# Side-chain substitutions at the interface of a helical minibinder

The starting design was a 63-residue minibinder that laid two helices against a 5-bromo-4-chloroindolyl phosphate hydrolysis family protein from Bacillales. All structures and effects described here came from prediction rather than measurement, and real binding may differ.

Target sequence, possibly a single domain of the protein: DYRYVQSQLHHAHTKIRTILKSFINIRSIKDFRQVNDIYRISRSIHTSIKQRPAMFFKVESFFYSHLDNALNLVDSYTRLARMPRKSQDEKLKLEQTRITLDEIKRTLIAGLKRLNEEDYERLDVEIELNRLEQQRRHNN

Starting binder sequence: DLEREFERVIDEVRREMDEEDEDDGDDPEAAEEREERALDRLERAIPRLWRRARREERRARRR

Predicted starting complex, target first:
Amino acid sequence: DYRYVQSQLHHAHTKIRTILKSFINIRSIKDFRQVNDIYRISRSIHTSIKQRPAMFFKVESFFYSHLDNALNLVDSYTRLARMPRKSQDEKLKLEQTRITLDEIKRTLIAGLKRLNEEDYERLDVEIELNRLEQQRRHNN
Amino acid sequence: DLEREFERVIDEVRREMDEEDEDDGDDPEAAEEREERALDRLERAIPRLWRRARREERRARRR
């Protein structure tokens, strides 16, 4: 339903703006790159669905789950990572969180790739049509 | 030097947001608009900071 997808886009926009806000807590270039990757990919998925709402079903899990996971972990990680005088256990937990954030990034990338499949499938068809056209000319 | 510019931008945005928190009782619409402007400034700065970070990473690898 068009109206339902528009509602989901609105909620996702707010969540993506919250991820943007978390940048104020970042204190290292490494963390900046990680959060920025998640931010950019999330925006790309959002923009793609805004332009092509019919494709929502390909990335429903982004709207229902993955964006929330990303938001919560990014928020917690950046707030805790800036704290001074962290114990060794706290540092290990933060490193584990960074690993989980990389997993979330890969999941988001997979979602974006699913949205781009139509464009790649169209390209494959164009390439095959050109190959068949070349074969026809050769036989003639 | 990249870290210093990064910290400067982040600190400026954070100060603008903290000012809104201190003034929340005055006008909620003004506070929301100030936060949105601060986030827009941050959003515009991110691509520049990202490009510089990549350049410095490539230089370190070529050493």

The binder's first helix brought Leu2, Phe6, Ile10 and Met17 against the target stretch from Ile24 to Phe32, which included a loop formed by Ile26, Arg27 and Ser28. From its second helix, Leu39, Leu42, Ile46 and Trp50 covered target Leu20, Phe23 and Phe32. Beside this nonpolar patch, acidic binder residues paired with target Arg17, Lys21, Arg33 and Arg43. Each subsequent design was made from, and compared with, the best so far, termed the incumbent.

## 1. Binder position 7

The first design carried isoleucine in place of Glu7, a first-helix residue with no stable target contact. The substitution was predicted to be highly favorable to binding, and the design became the incumbent. Ile7 rested against target Arg27, binder Glu3 gained a hydrogen bond to the backbone of target Ile29, and binder Trp50 reached target Asn36 and Arg40. Nonpolar contact with the arginine's aliphatic stem may have settled the helix against the loop.

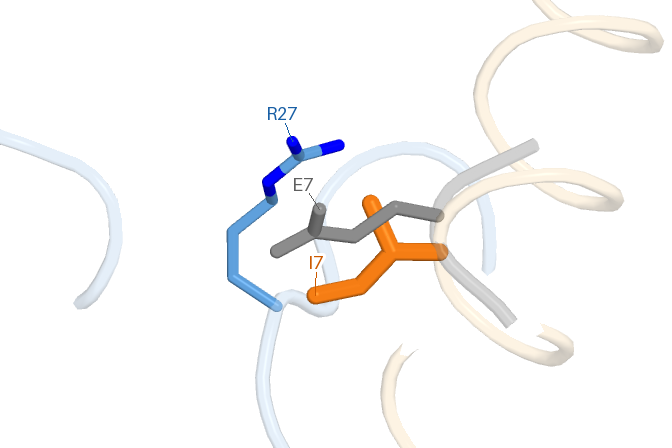
Isoleucine (orange) in place of Glu7 (gray), with target Arg27 (blue). Dashes in these pictures mark polar contacts in a single prediction; the text follows the consensus of the predictions, so the two can differ.

## 2. Binder position 3

Arginine was put in place of Glu3, which touched target Ile29 and hydrogen-bonded to its backbone. The computed effect was strongly unfavorable, and the incumbent stood. Arg3 only grazed target Arg27, and binder Ile10 lost contact with target Phe23. Arginine probably could not replace glutamate as a hydrogen-bond acceptor, and its charge may also have suited the basic loop poorly.

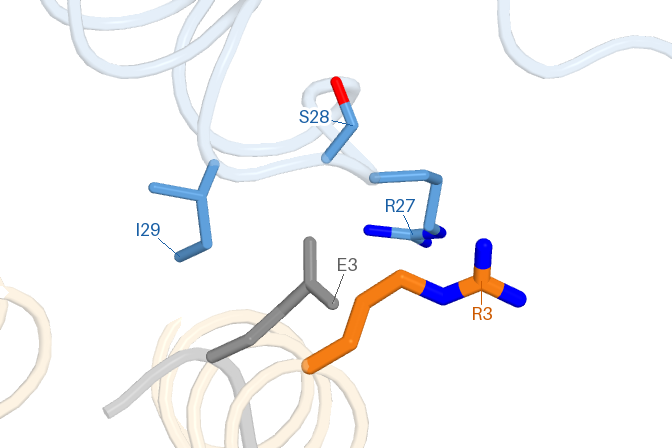
Arginine in place of Glu3, with target Arg27, Ser28 and Ile29.

## 3. Binder position 10

This design had leucine in place of Ile10, which lay against target Phe23 and Ile24. Predicted affinity decreased relative to the incumbent, which was retained. Leu10 met target Ile26 instead, and binder Trp50 lost target Asn36 and Arg40, despite gains elsewhere. With these neighbors, the differently branched side chain apparently fitted the patch less well.

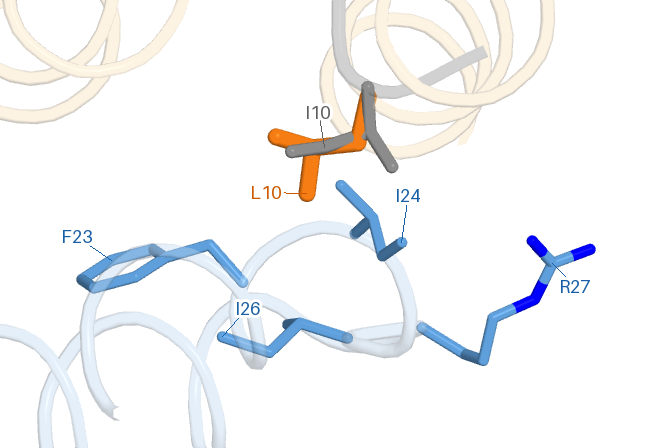
Leucine in place of Ile10, with target Phe23, Ile24, Ile26 and Arg27.

## 4. Binder positions 6 and 10

Methionine in place of Phe6, which contacted target Ile26, Ile29 and Phe32, was combined with leucine in place of Ile10, the neighbor of target Phe23 and Ile24. With both present, modelled binding appeared enhanced, and the pair joined Ile7 in the incumbent.

Met6 kept the ring's partners and added target Arg27 and Ser28, while Leu10 touched target Phe23 and Ile26. Since Leu10 alone had been unfavorable, methionine made the difference in this setting, perhaps because its flexible chain followed the loop and left room for leucine.

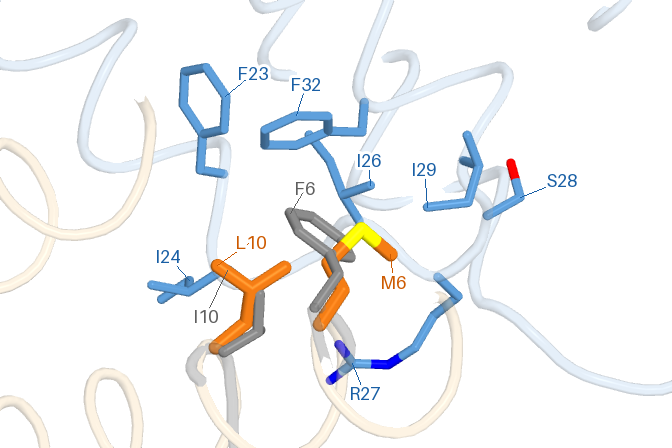
Methionine in place of Phe6 and leucine in place of Ile10, with target Phe23, Ile24, Ile26 to Ile29, and Phe32.

## 5. Binder positions 34 and 46

The second helix received alanine in place of Arg34, which had no lasting target contact, and valine in place of Ile46, which touched target Phe23 and Phe32. The pair seemed inconsequential for predicted binding and was not kept. Val46 still reached both rings, suggesting that a smaller branched residue sufficed, and Ala34 remained out of contact.

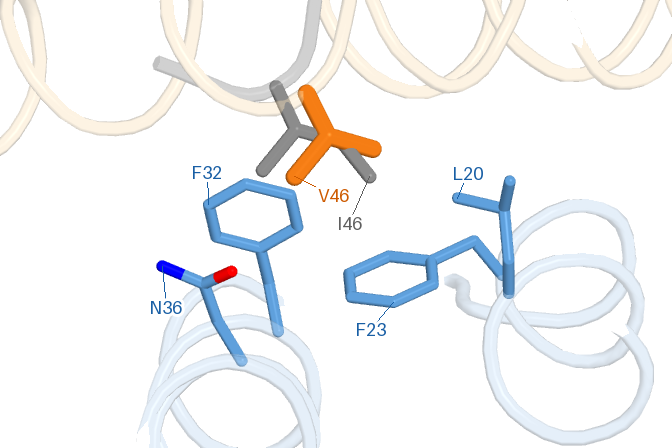
Valine in place of Ile46, with target Leu20, Phe23, Phe32 and Asn36.

## 6. Binder positions 3 and 11

Leucine was introduced in place of Glu3, the hydrogen-bond partner of target Ile29, and tyrosine in place of Asp11, which formed a salt bridge with target Arg27. The prediction was very unfavorable, and neither was retained. Leu3 touched target Ser28 and Ile29 without the hydrogen bond, while Tyr11 found no stable partner. Either lost polar interaction could have been responsible.

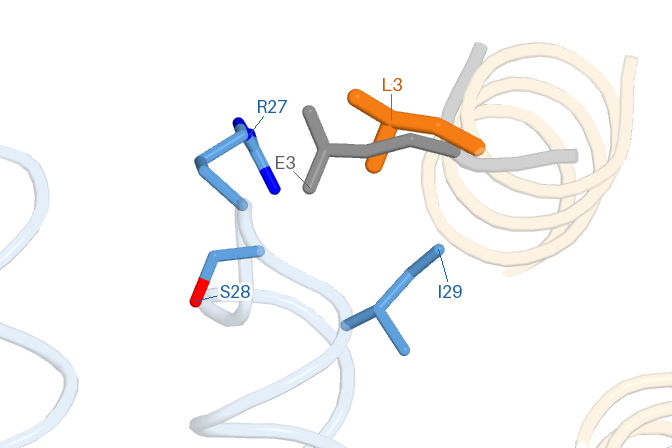
Leucine in place of Glu3, with target Arg27, Ser28 and Ile29.

## 7. Binder position 47

Alanine stood in place of Pro47, a second-helix residue without persistent target contact. Computed affinity was maintained, leaving the incumbent unchanged. Ala47 also stayed clear of the target, and contacts elsewhere were both gained and lost. Alanine generally suits a helix better, but the proline apparently had not limited this interface.

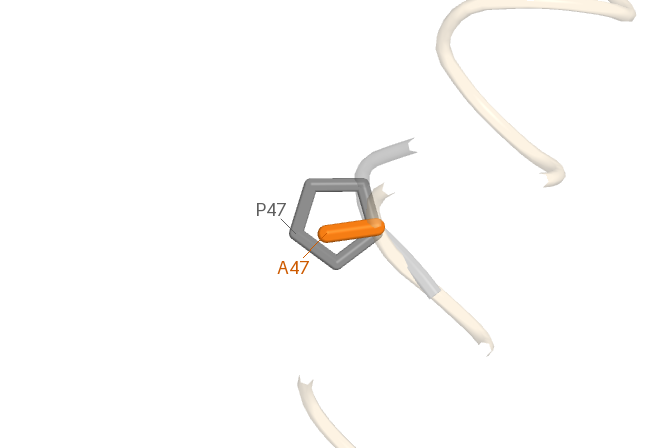
Alanine in place of Pro47, with no target residue near enough to be drawn.

## 8. Binder positions 11 and 39

Tryptophan in place of Asp11, the partner of target Arg27, accompanied aspartate in place of Leu39, which sat among target Arg17, Leu20 and Lys21. In their presence, predicted binding was greatly diminished, and the design was set aside. The binder could not be placed with confidence, so its new contacts were unknown. Burying a carboxylate against target Leu20 was a plausible cost, but the tryptophan could also have contributed.

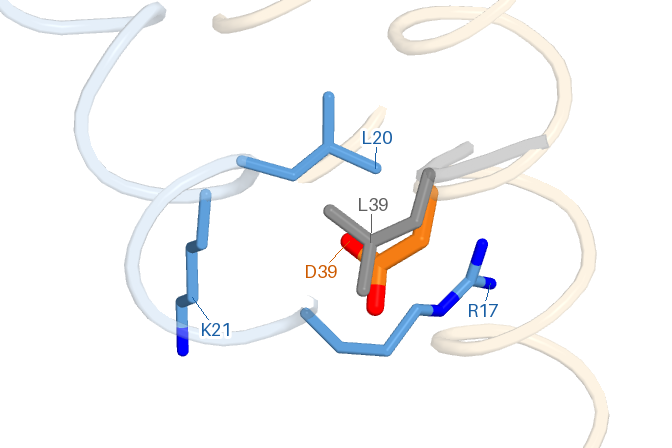
Aspartate in place of Leu39, laid onto the incumbent's pose, with target Arg17, Leu20 and Lys21.

## 9. Binder positions 11 and 46

This design carried glutamate in place of Asp11, which paired with target Arg27, and methionine in place of Ile46, which met target Phe23 and Phe32. The combination seemed unfavorable to modelled binding and was dropped. Glu11 bridged target Arg27 and Arg82, and Met46 retained both rings, but binder Leu42 lost target Phe23 and binder Trp50 lost target Phe32. Methionine may have displaced its neighbors, although neither substitution was tested alone.

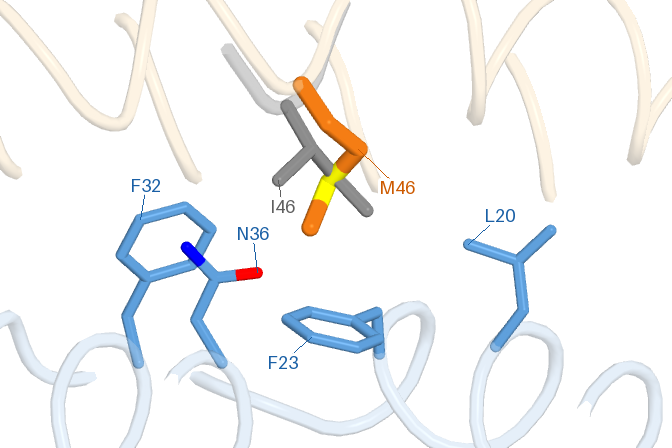
Methionine in place of Ile46, with target Leu20, Phe23, Phe32 and Asn36.

## 10. Binder positions 7 and 46

Arginine in place of Ile7, which leaned on target Arg27, was paired with valine in place of Ile46, beside target Phe23 and Phe32. No appreciable effect was predicted, and the incumbent remained. Val46 kept its aromatic partners, while Arg7 lay along target Arg27 and hydrogen-bonded to its backbone, possibly offsetting the repulsion between like charges.

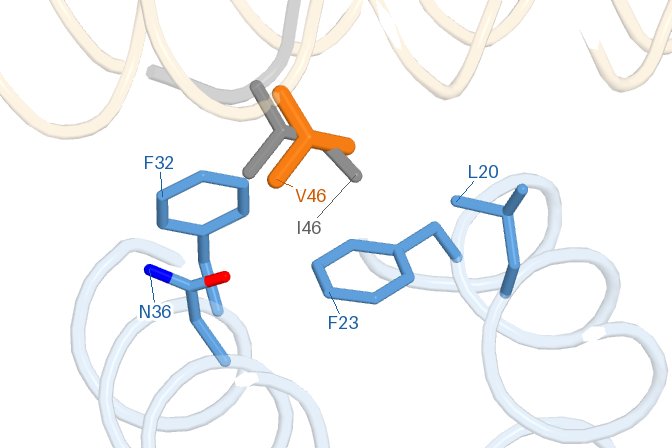
Valine in place of Ile46, shown with target Phe23 and Phe32.

## 11. Binder positions 10 and 14

Glycine was put in place of Leu10, which touched target Phe23 and Ile26, and tyrosine in place of Arg14, which touched target Ile24 near the like charges of target Arg27 and Arg82. Expected affinity fell relative to the incumbent, and neither was kept. Tyr14 contacted target Ile24, Gly10 scarcely reached it, and binder Met6 lost target Ile26 and Arg27. Lost bulk or a less stable helix may have outweighed any relief of repulsion.

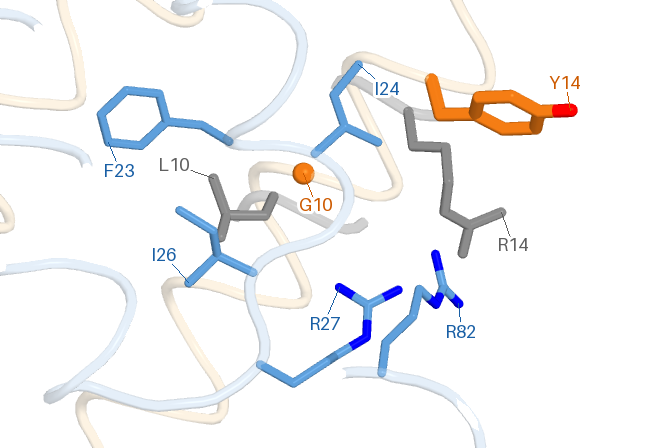
Glycine in place of Leu10 and tyrosine in place of Arg14, with target Phe23, Ile24, Ile26, Arg27 and Arg82.

## 12. Binder position 46

Valine in place of Ile46, the neighbor of target Phe23 and Phe32, was next examined alone. Modelled binding appeared unaffected, and isoleucine stayed. Val46 held both rings while some contacts shifted elsewhere, suggesting that isoleucine's extra carbon contributed little.

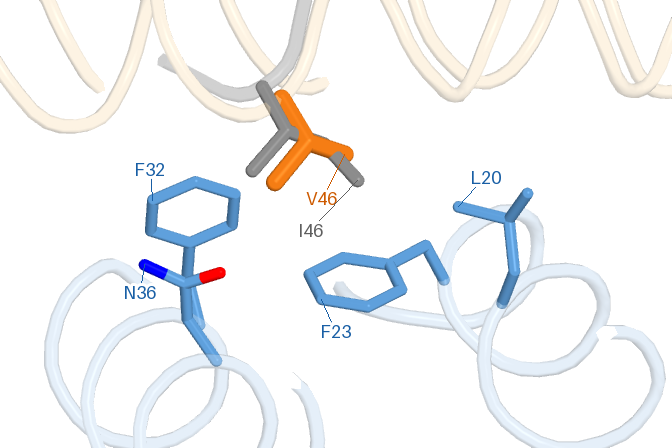
Valine in place of Ile46, alongside target Leu20, Phe23, Phe32 and Asn36.

## 13. Binder positions 3 and 42

Tryptophan in place of Glu3, which bonded to the backbone of target Ile29, came with isoleucine in place of Leu42, which covered target Leu20 and Phe23. The pair seemed highly unfavorable to predicted binding and was discarded. Ile42 kept leucine's partners. Trp3 spread over target Arg27, Ser28 and Ile29 without the hydrogen bond, and binder Leu2 and Met6 lost contacts in that stretch. This pointed toward position 3, without excluding a cost at 42.

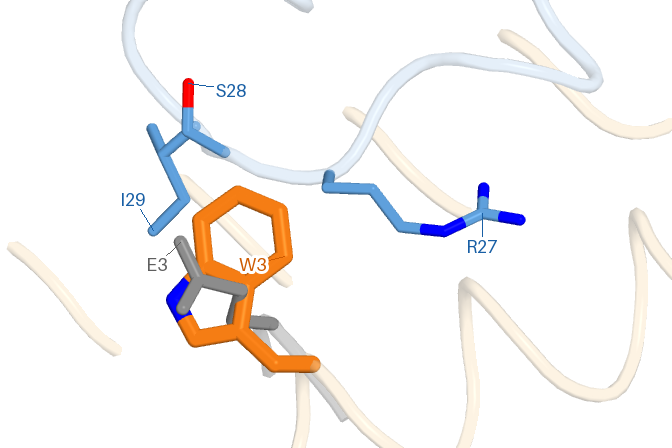
Tryptophan in place of Glu3, with target Arg27, Ser28 and Ile29.

## 14. Binder positions 10 and 35

This design had phenylalanine in place of Leu10, which contacted target Phe23 and Ile26, and glycine in place of Glu35, which formed a salt bridge with target Lys21. The computed effect was negligible, so the incumbent stood. Phe10 additionally reached target Ile24 and Phe32, whereas Gly35 lost the lysine. A gain may have cancelled a loss, or both may have mattered little.

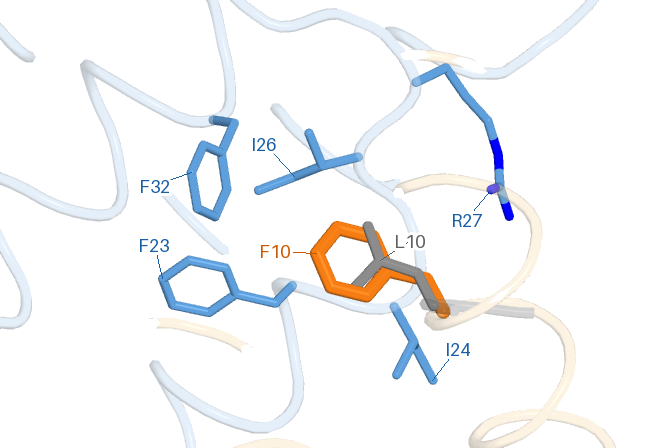
Phenylalanine in place of Leu10, with target Phe23, Ile24, Ile26, Arg27 and Phe32.

## 15. Binder positions 36 and 46

Aspartate in place of Glu36, a salt-bridge partner of target Arg17, was combined with valine in place of Ile46, against target Phe23 and Phe32. Predicted affinity held at about the incumbent's level, and neither was adopted. Asp36 preserved the salt bridge and added a backbone hydrogen bond with the same arginine, while Val46 kept both rings. Each shorter side chain apparently still spanned the gap.

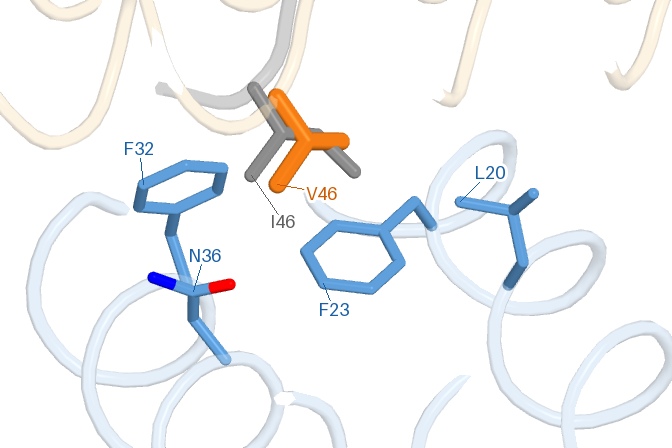
Valine in place of Ile46, near target Phe23 and Phe32.

## 16. Binder position 57

Near the end of the second helix, aspartate stood in place of Glu57, which paired with target Arg33. In its presence, computed binding appeared unchanged, and glutamate was retained. Asp57 only brushed the arginine, suggesting that this peripheral salt bridge had been worth little.

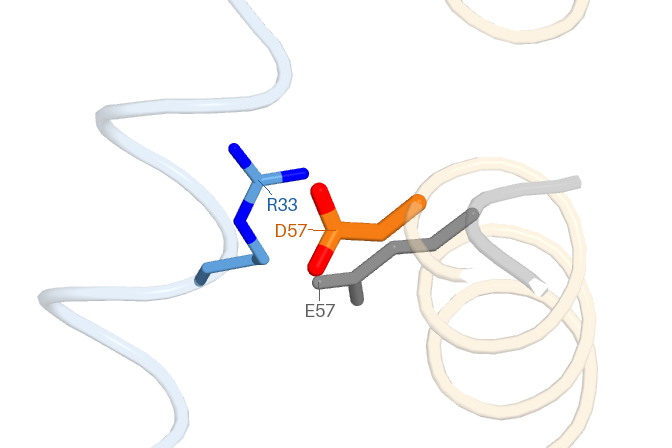
Aspartate in place of Glu57, with target Arg33.

## 17. Binder positions 3 and 40

Tyrosine was introduced in place of Glu3, which engaged target Ser28 and Ile29, and lysine in place of Asp40, which paired with target Arg17. The substitutions seemed unfavorable to predicted binding and were not carried forward. Tyr3 made only glancing contact with the loop, and Lys40 hardly reached the arginine. The missing hydrogen bond, the charge reversal or both could explain the decline.

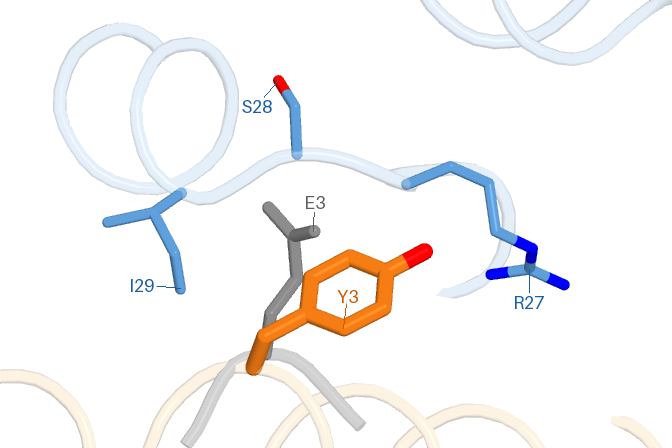
Tyrosine in place of Glu3, with target Arg27, Ser28 and Ile29.

## 18. Binder position 36

Aspartate in place of Glu36, which paired with target Arg17, was then tested alone. The prediction showed essentially no effect, and the incumbent was kept. Asp36 again made the salt bridge and a backbone hydrogen bond with that arginine, so either acid appeared to serve.

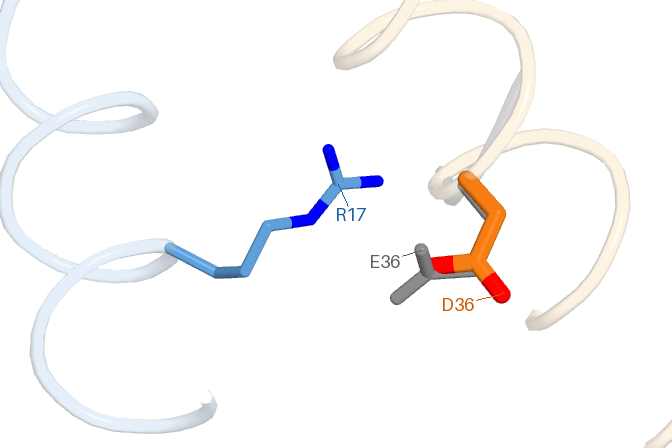
Aspartate in place of Glu36, with target Arg17.

## 19. Binder positions 35 and 43

Glutamine in place of Glu35, the partner of target Lys21, accompanied serine in place of Glu43, which bridged target Arg17 and Arg43, touched target Leu20 and hydrogen-bonded to target Tyr39. Expected affinity was maintained, and the incumbent stayed. Gln35 merely skimmed the lysine, and Ser43 kept only target Leu20. The contacts did not explain this tolerance, although exposed salt bridges often gain little over hydration.

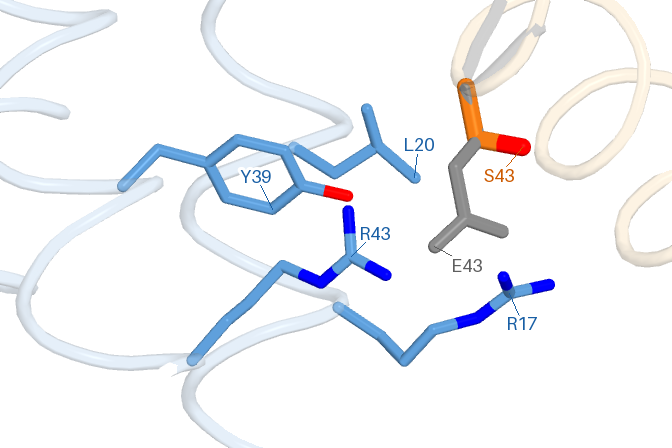
Serine in place of Glu43, with target Arg17, Leu20, Tyr39 and Arg43.

## The best design and the preferences of the target

Design 4 was the best overall, with predicted binding far better than that of the starting design. It carried methionine in place of Phe6, isoleucine in place of Glu7 and leucine in place of Ile10.

Final binder sequence: DLEREMIRVLDEVRREMDEEDEDDGDDPEAAEEREERALDRLERAIPRLWRRARREERRARRR

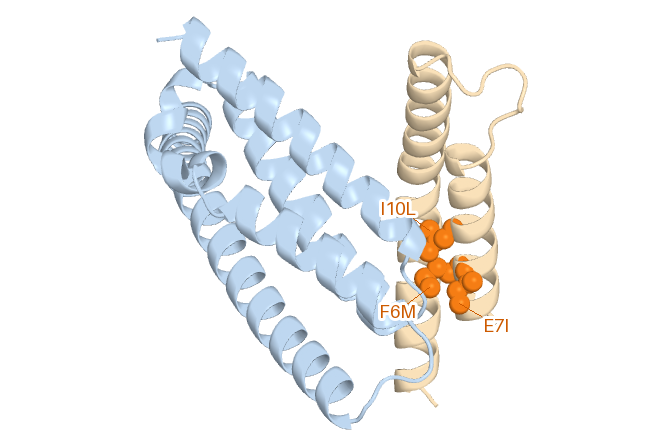
The final complex, with the target in pale blue, the binder in pale orange and the side chains that differ from the start as orange spheres.

The predictions favored a close fit between the binder's first helix and the target segment from Phe23 to Phe32. At binder position 3 they favored glutamate, probably for its hydrogen bond to the backbone of target Ile29. Every design lacking it fared worse, although only arginine was tested alone. Flexible methionine was preferred at position 6 when leucine occupied 10. Position 7 benefited from isoleucine lying along target Arg27, and arginine was tolerated there in a paired design. Position 10 appeared to need nonpolar bulk matched to its neighbors.

On the second helix, binder Leu39, Leu42, Ile46 and Trp50 supplied the nonpolar cover for target Leu20, Phe23 and Phe32, with valine serving about equally at 46. The surrounding acids were more forgiving, since position 36 accepted aspartate and designs lacking the salt bridges at 35, 43 or 57 held their level. The predictions argued chiefly against replacing binder Glu3. They also disfavored designs with glycine at 10, an aromatic residue in place of Asp11, aspartate at 39, lysine at 40 or methionine at 46, although each of these cautions rested on paired substitutions.